# Mutating a nanobody against Paenibacillus HSP20

The target is HSP20, a small heat shock protein from Paenibacillus. The binding site combines strand and loop residues, with hydrophobic side chains lying beside polar ones and exposed backbone. All structures and binding effects described here are computed, and none is measured.

Target sequence: MNMKKVKEWMELANQCATGDFWGTIMDSNDQDDPLSTTPESWSPPVDIFSTSDETFILVELPGIRKEELDLTMIGDSLIIKGMKNNRIPIEDSILSERYTGTFERSIRLPYPVQWNTVSAKLAEGMLVLRFPLPLYREAKISVE

Starting nanobody, 112 residues: EVQLVESGGGLVQAGGSLRLSCVASGITYDLLNMAWYRQPPGNERDWVATILGGNQVYADSVKGRFTVSRDNAKNTLYLQMNSLEPEDTATYYCWDYRNEIWGQGTLVTVSS

Folding the sequences together gives this model.
Amino acid sequence: MNMKKVKEWMELANQCATGDFWGTIMDSNDQDDPLSTTPESWSPPVDIFSTSDETFILVELPGIRKEELDLTMIGDSLIIKGMKNNRIPIEDSILSERYTGTFERSIRLPYPVQWNTVSAKLAEGMLVLRFPLPLYREAKISVE
Amino acid sequence: EVQLVESGGGLVQAGGSLRLSCVASGITYDLLNMAWYRQPPGNERDWVATILGGNQVYADSVKGRFTVSRDNAKNTLYLQMNSLEPEDTATYYCWDYRNEIWGQGTLVTVSS
Repeated sequence: MNMKKVKEWMELANQCATGDFWGTIMDSNDQDDPLSTTPESWSPPVDIFSTSDETFILVELPGIRKEELDLTMIGDSLIIKGMKNNRIPIEDSILSERYTGTFERSIRLPYPVQWNTVSAKLAEGMLVLRFPLPLYREAKISVE
Repeated sequence: EVQLVESGGGLVQAGGSLRLSCVASGITYDLLNMAWYRQPPGNERDWVATILGGNQVYADSVKGRFTVSRDNAKNTLYLQMNSLEPEDTATYYCWDYRNEIWGQGTLVTVSS
């Protein structure tokens, strides 16, 4: 029996008991076992800019549906997280360059923002957030 | 390497004025998009003012007393602080939205 494999299986069983099994496997890339290596963690690209009365945040999220996306505001930060999955089961790929797995991006907001003033729309691989400059706004947050 | 260095803090009596500077080095910016924050002794870091695009926005506690400005040719962000009050006592930090870094901070003490 290969002691390396026994140790690895014990670690996997332990992590299943703690409920963080998949996250730990994705982070364990230096082992010699047959587990597939995953790409490095992914942080979606972001642009932030303002007009005379609104601020926009653009987030590139290709292949993400709104049910796979979680937007929260904590303190002065916007947290963008979710799971990038394959829609089609992939077995025995010839080339595999796309990232799959969880992603998370934290963005410091340019000023305090009331979450009910934020408009969020996901379309054509782009998440667009918009919110007013601080003097004016009450609005509902919704993802479109 | 991008670095932010604040300066201009010090001791001032209530009603006085100070001008803070934040110099960005290590990269050429076409347009500075930055903010001022402050951390009062024993408290959390609070937002003070932001300059973003053509907009200057201020916390309610400093409106009419503080002015944020920039000199893009010198890569410098400024905070002009007038009519200072003891509650303005804090370490002031600049924040760069582009590189997501803080400066080291400059202490402002307003005595009554």

Numbering runs sequentially along each chain, without an antibody scheme. Every mutation is in the binder, and each variant is compared with the baseline, the best design so far.

At the start, the binder's CDR2 surrounds target Pro110, Tyr111 and their neighbors, while framework Trp47 rests on target Tyr111 and Pro112. Binder Trp95 and Trp102 lie against target Arg108, and binder Glu100 forms a salt bridge with target Arg105.

## N55L

Introduced into this binder, N55L is a large predicted setback for binding. Binder Asn55, in CDR2, hydrogen-bonds to the backbone of target Thr51 and touches Leu133. Leucine is similar in size but lacks the amide, so losing that bond may contribute. The variant has no reliable pose to check this against.

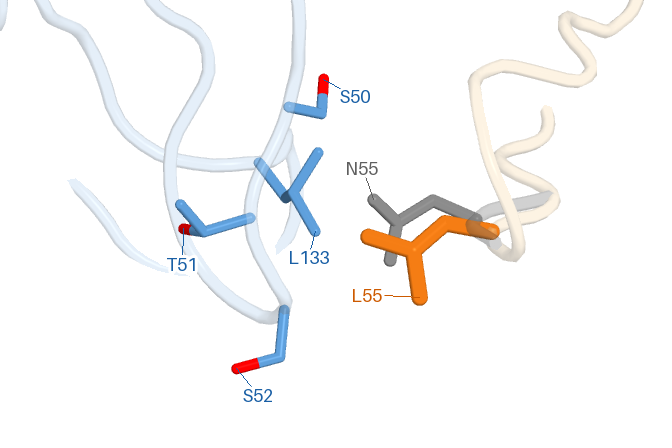
N55L laid onto the earlier pose near target Thr51 and Leu133, with the old side chain gray, the new one orange and target residues blue. Here and below, any dashes link polar atoms that lie close in one sampled model; the text goes by what most predictions agree on, which may be fewer bonds.

## T50I and N55L

Following T50I and N55L, the binder is predicted to bind much more weakly. Binder Thr50, in CDR2, sits against target Pro110 and hydrogen-bonds to its backbone. Both replacements remove polar groups, and no dependable pose emerges. Since N55L alone is already very costly, this says little about isoleucine.

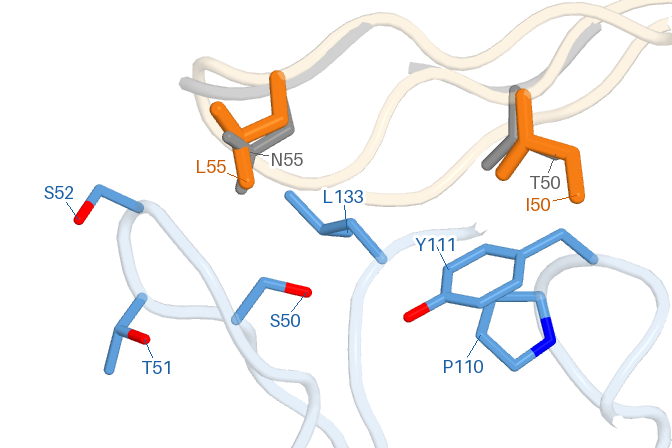
T50I and N55L laid onto the earlier pose near target Thr51, Pro110 and Leu133.

## V57K

V57K against the baseline is far weaker in predicted binding. Binder Val57, in CDR2, nestles against target Tyr111 and Pro134. The variant's placement is uncertain, but a long, charged lysine plausibly fits poorly between these rings and is costly to shield from water.

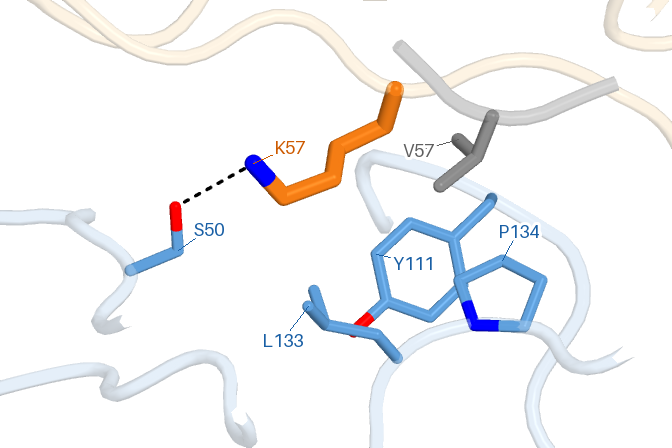
V57K with target Tyr111, Leu133 and Pro134.

## T50V

The computed consequence of T50V is greatly weakened binding. Valine nearly matches threonine's shape, with a methyl in place of the hydroxyl. Although no trustworthy pose results, so small a change suggests that the binder depends on the hydrogen bond to target Pro110's backbone.

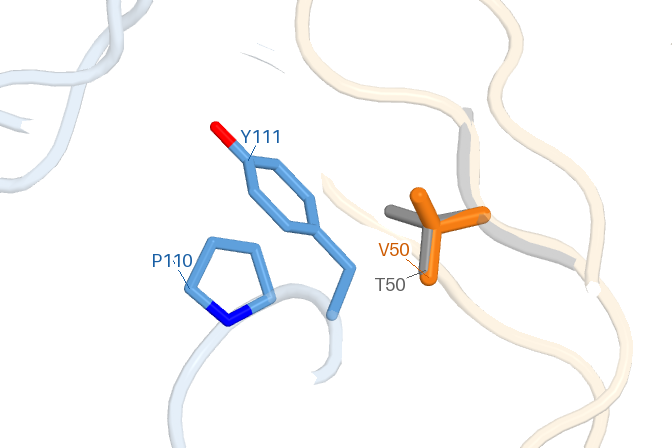
T50V laid onto the earlier pose beside target Pro110 and Tyr111.

## L52E and N55D

With L52E and N55D, predicted affinity is badly compromised. Binder Leu52, in CDR2, lies against target Ser50 and Pro110. Glutamate puts a charge into that snug contact, while aspartate removes the donor group of binder Asn55. Either could be responsible, and the pose is too uncertain to separate them.

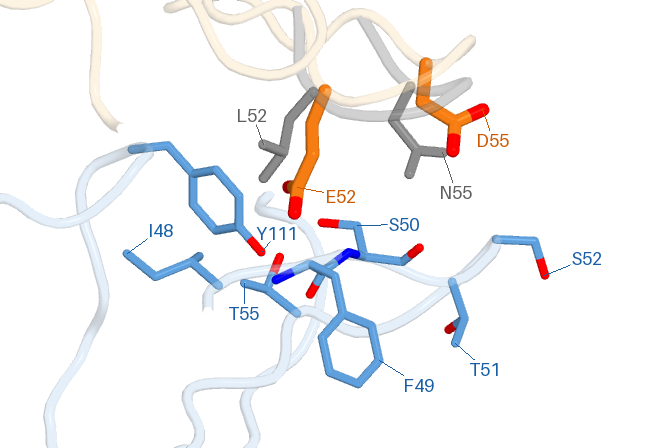
L52E and N55D laid onto the earlier pose near target Ser50, Thr51 and Thr55.

## L52H

Applied to the baseline, L52H is predicted to strongly disfavor binding. A flat, polar ring replaces the branched hydrocarbon that touches target Ser50 and Pro110. No convincing pose is found, but the result suggests that this spot is selective about shape or polarity.

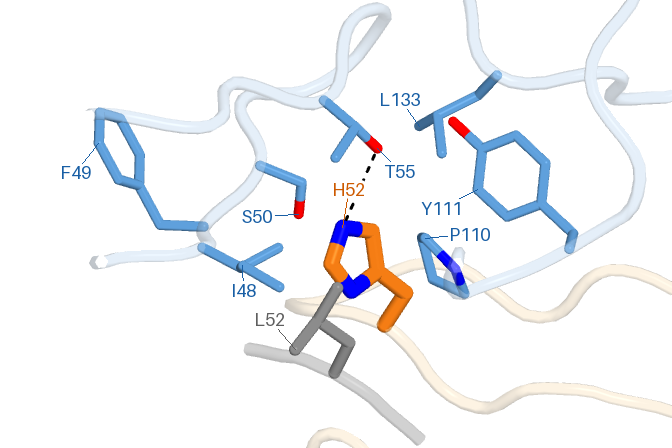
L52H with target Ser50, Thr55 and Pro110.

## Y97F

Y97F is a predicted improvement for binding and becomes the baseline. Binder Tyr97, in CDR3, touches target Arg108 and Pro110 and hydrogen-bonds to the latter's backbone. Phenylalanine keeps only the packing on Pro110, so the contacts do not explain the gain. One possibility is that burying the hydroxyl costs more than its hydrogen bond returns.

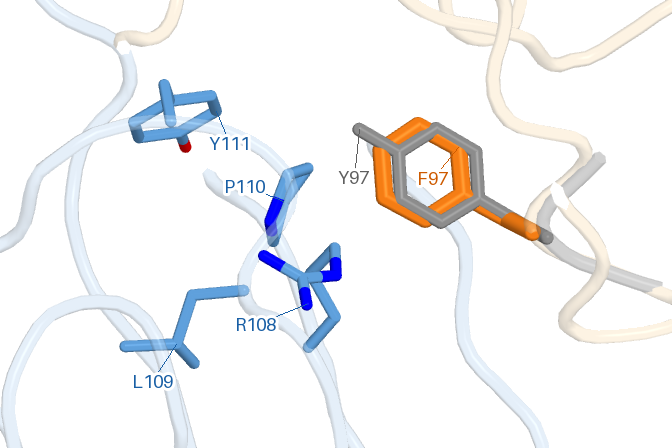
Y97F with target Arg108, Leu109 and Pro110.

## N55L on the Y97F background

After N55L, this binder is expected to bind more weakly. This time the pose is interpretable: leucine still touches target Leu133 but loses the hydrogen bond to the Thr51 backbone. That missing bond may account for the penalty, which is smaller than on the starting design.

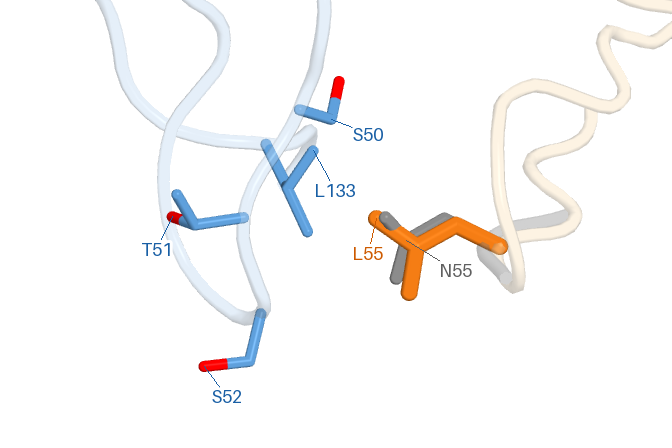
N55L with target Ser50, Thr51, Ser52 and Leu133.

## N33L and Q56L

N33L with Q56L is stronger than the baseline in predicted binding, and both mutations are carried forward. Binder Asn33, in CDR1, has no steady target contact, whereas Leu33 reaches target Ile48, a natural hydrophobic partner. Position 56, in CDR2, makes no lasting contact before or after.

The pose also shifts. Binder Leu52 gains target Thr55 and binder Phe97 gains target Leu109, while binder Tyr37 leaves target Arg108 and the Glu100 salt bridge disappears. Extra hydrophobic packing is a plausible explanation, but neither mutation can be credited alone.

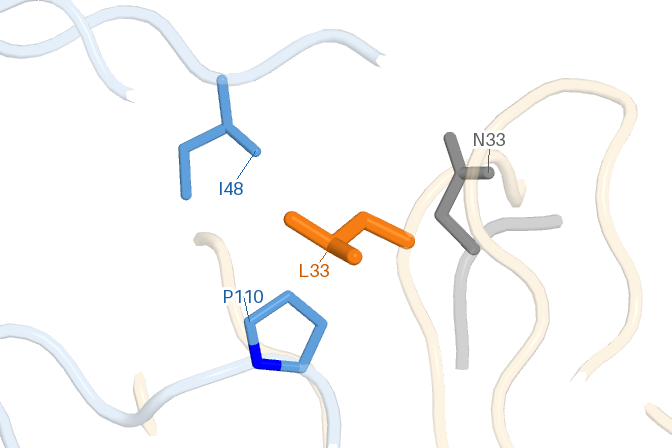
N33L with target Ile48 and Pro110.

## L33F and L52Y

The predicted result of L33F and L52Y is much weaker binding. Binder Phe33 keeps target Ile48 and adds Pro110. Binder Tyr52 extends its packing to target Tyr111 and Leu133, and trades a backbone hydrogen bond with Ser50 for bonds to Thr55 and the Phe49 backbone.

Meanwhile, binder Asn55 loses its hold on target Ser50, Thr51 and Leu133. The larger rings may displace their neighbor, a reminder that added contacts can come at the expense of existing ones.

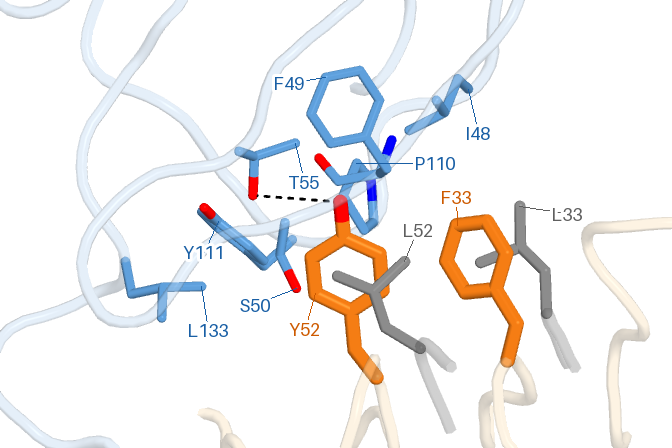
L33F and L52Y with target Ile48, Phe49, Ser50, Thr55 and Pro110.

## N55Y and F97L

For N55Y with F97L, computed affinity is reduced. Binder Tyr55 spreads over target Ser50, Thr51, Ser52, Leu133 and Arg137, exchanging the hydrogen bonds to Ser50 and Thr51 for one to the Ser52 backbone. Binder Leu97 keeps target Pro110 but gives up Arg108 and Leu109, which phenylalanine covers in the baseline.

Binder Leu52 gains target Tyr111 and the Glu100 salt bridge returns, evidently without compensating. Either mutation could carry the cost.

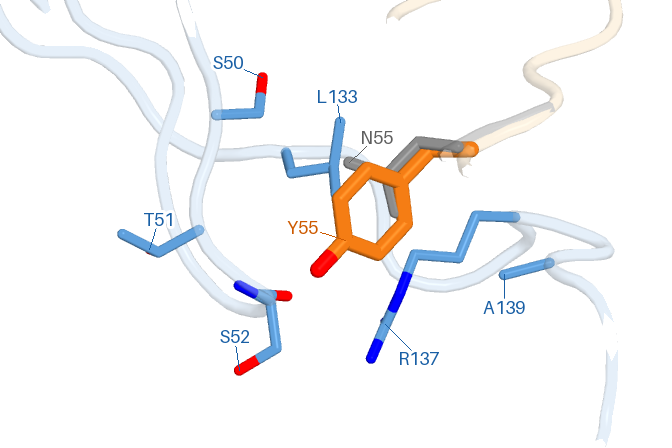
N55Y with target Ser50, Thr51, Ser52, Leu133 and Arg137.

## T28S and R98Y

Applied together, T28S and R98Y disfavor predicted binding. Neither binder position, 28 in CDR1 or 98 in CDR3, steadily touches the target before or after. The contacts offer no explanation, though loop shape or overall charge could matter.

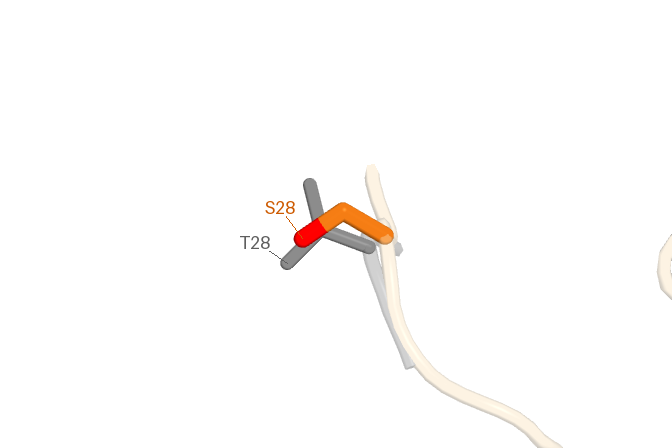
T28S with the old binder laid onto the new pose and no target residue close enough to draw.

## Y29F and N55K

Introducing Y29F and N55K is a setback for modelled binding. Binder position 29, in CDR1, has no steady contact with either ring. Binder Lys55 preserves the hydrogen bonds to target Ser50 and Thr51, still touches Leu133 and adds Ser52.

However, binder Leu52 comes away from target Thr55 and Pro110, even as binder Tyr37 and Glu100 regain target Arg108 and Arg105. The looser CDR2 packing may be the cause, though it cannot be assigned to one mutation.

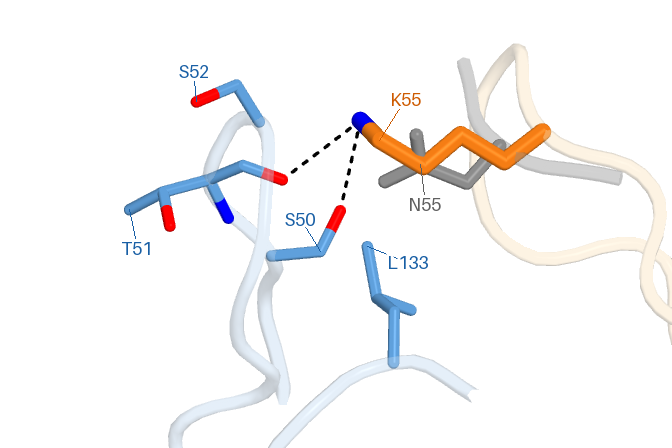
N55K with target Ser50, Thr51, Ser52 and Leu133.

## N55L on the N33L, Q56L and Y97F background

Following N55L, this binder is predicted to bind about as strongly as before, and the baseline keeps Asn55. Leucine gives up both hydrogen bonds but touches target Leu133 and Ala139. Binder Leu56 now pairs its backbone with that of target Glu138 and lies against Lys140, and binder Trp47 reaches target Pro134. Binder Leu52 loses target Thr55, and binder Val57 loses target Tyr111.

The new contacts near the target's C-terminus may offset the losses. The same mutation thus ranges from very costly to neutral, depending on its surroundings.

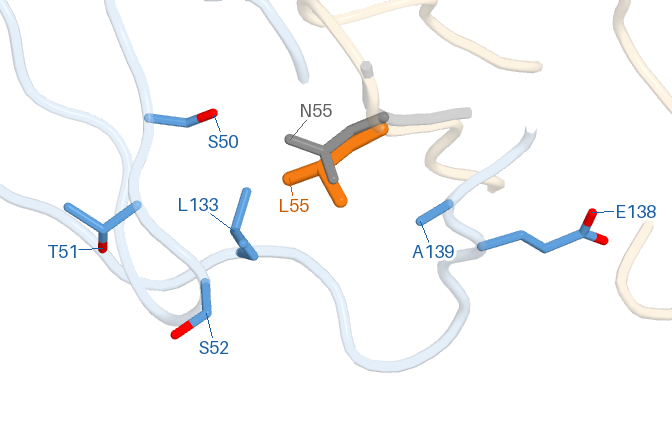
N55L with target Thr51, Leu133, Glu138 and Ala139.

## L32D and L33N

L32D with L33N is far weaker than the baseline in computed binding. Restoring asparagine at binder position 33 removes the contact with target Ile48. Position 32, also in CDR1, has no steady contact as leucine or aspartate. The result supports a role for Leu33, although the new charge could also disturb the loop.

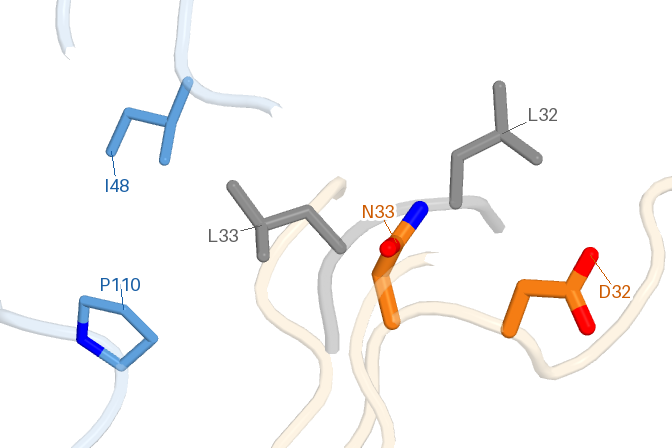
L32D and L33N with target Ile48 and Pro110.

## The resulting design

The best design carries N33L, Q56L and Y97F. Its predicted binding is far better than the starting design's, and its interface is modelled with moderate confidence.

Final sequence: EVQLVESGGGLVQAGGSLRLSCVASGITYDLLLMAWYRQPPGNERDWVATILGGNLVYADSVKGRFTVSRDNAKNTLYLQMNSLEPEDTATYYCWDFRNEIWGQGTLVTVSS

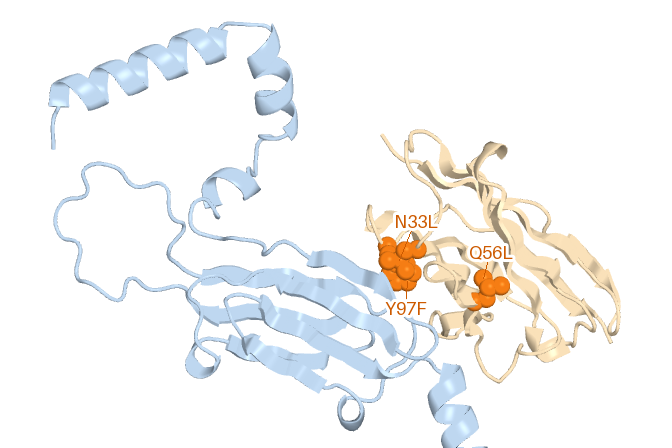
The whole final complex, with the target pale blue, the binder pale orange and side chains that differ from the start as orange spheres.

## What this target wants from a binder

The predictions favor close hydrophobic packing around target Pro110, supported by well-placed hydrogen bonds. On the binder, they favor Thr50 with its hydroxyl, leucine at 52 against target Ser50, Thr55 and Pro110, and a small nonpolar residue at 57 against target Tyr111 and Pro134. Phenylalanine is preferred to tyrosine at 97, and leucine at 33 appears useful for reaching target Ile48.

Asparagine is the safest predicted choice at binder position 55, bonding to target Ser50 and Thr51, though leucine matches it in one background. Binder Trp47 covers target Tyr111 and Pro112, and binder Trp95 and Trp102 cover target Arg108, but these tryptophans are never varied.

The predictions argue against valine at binder position 50, histidine at 52 and lysine at 57. From paired mutations only, they also discourage acidic residues at 52 and 55 and aromatic rings at 33 and 52. The salt bridge to target Arg105 appears dispensable, and extra contacts seem to offer little when they unsettle the fit of CDR2.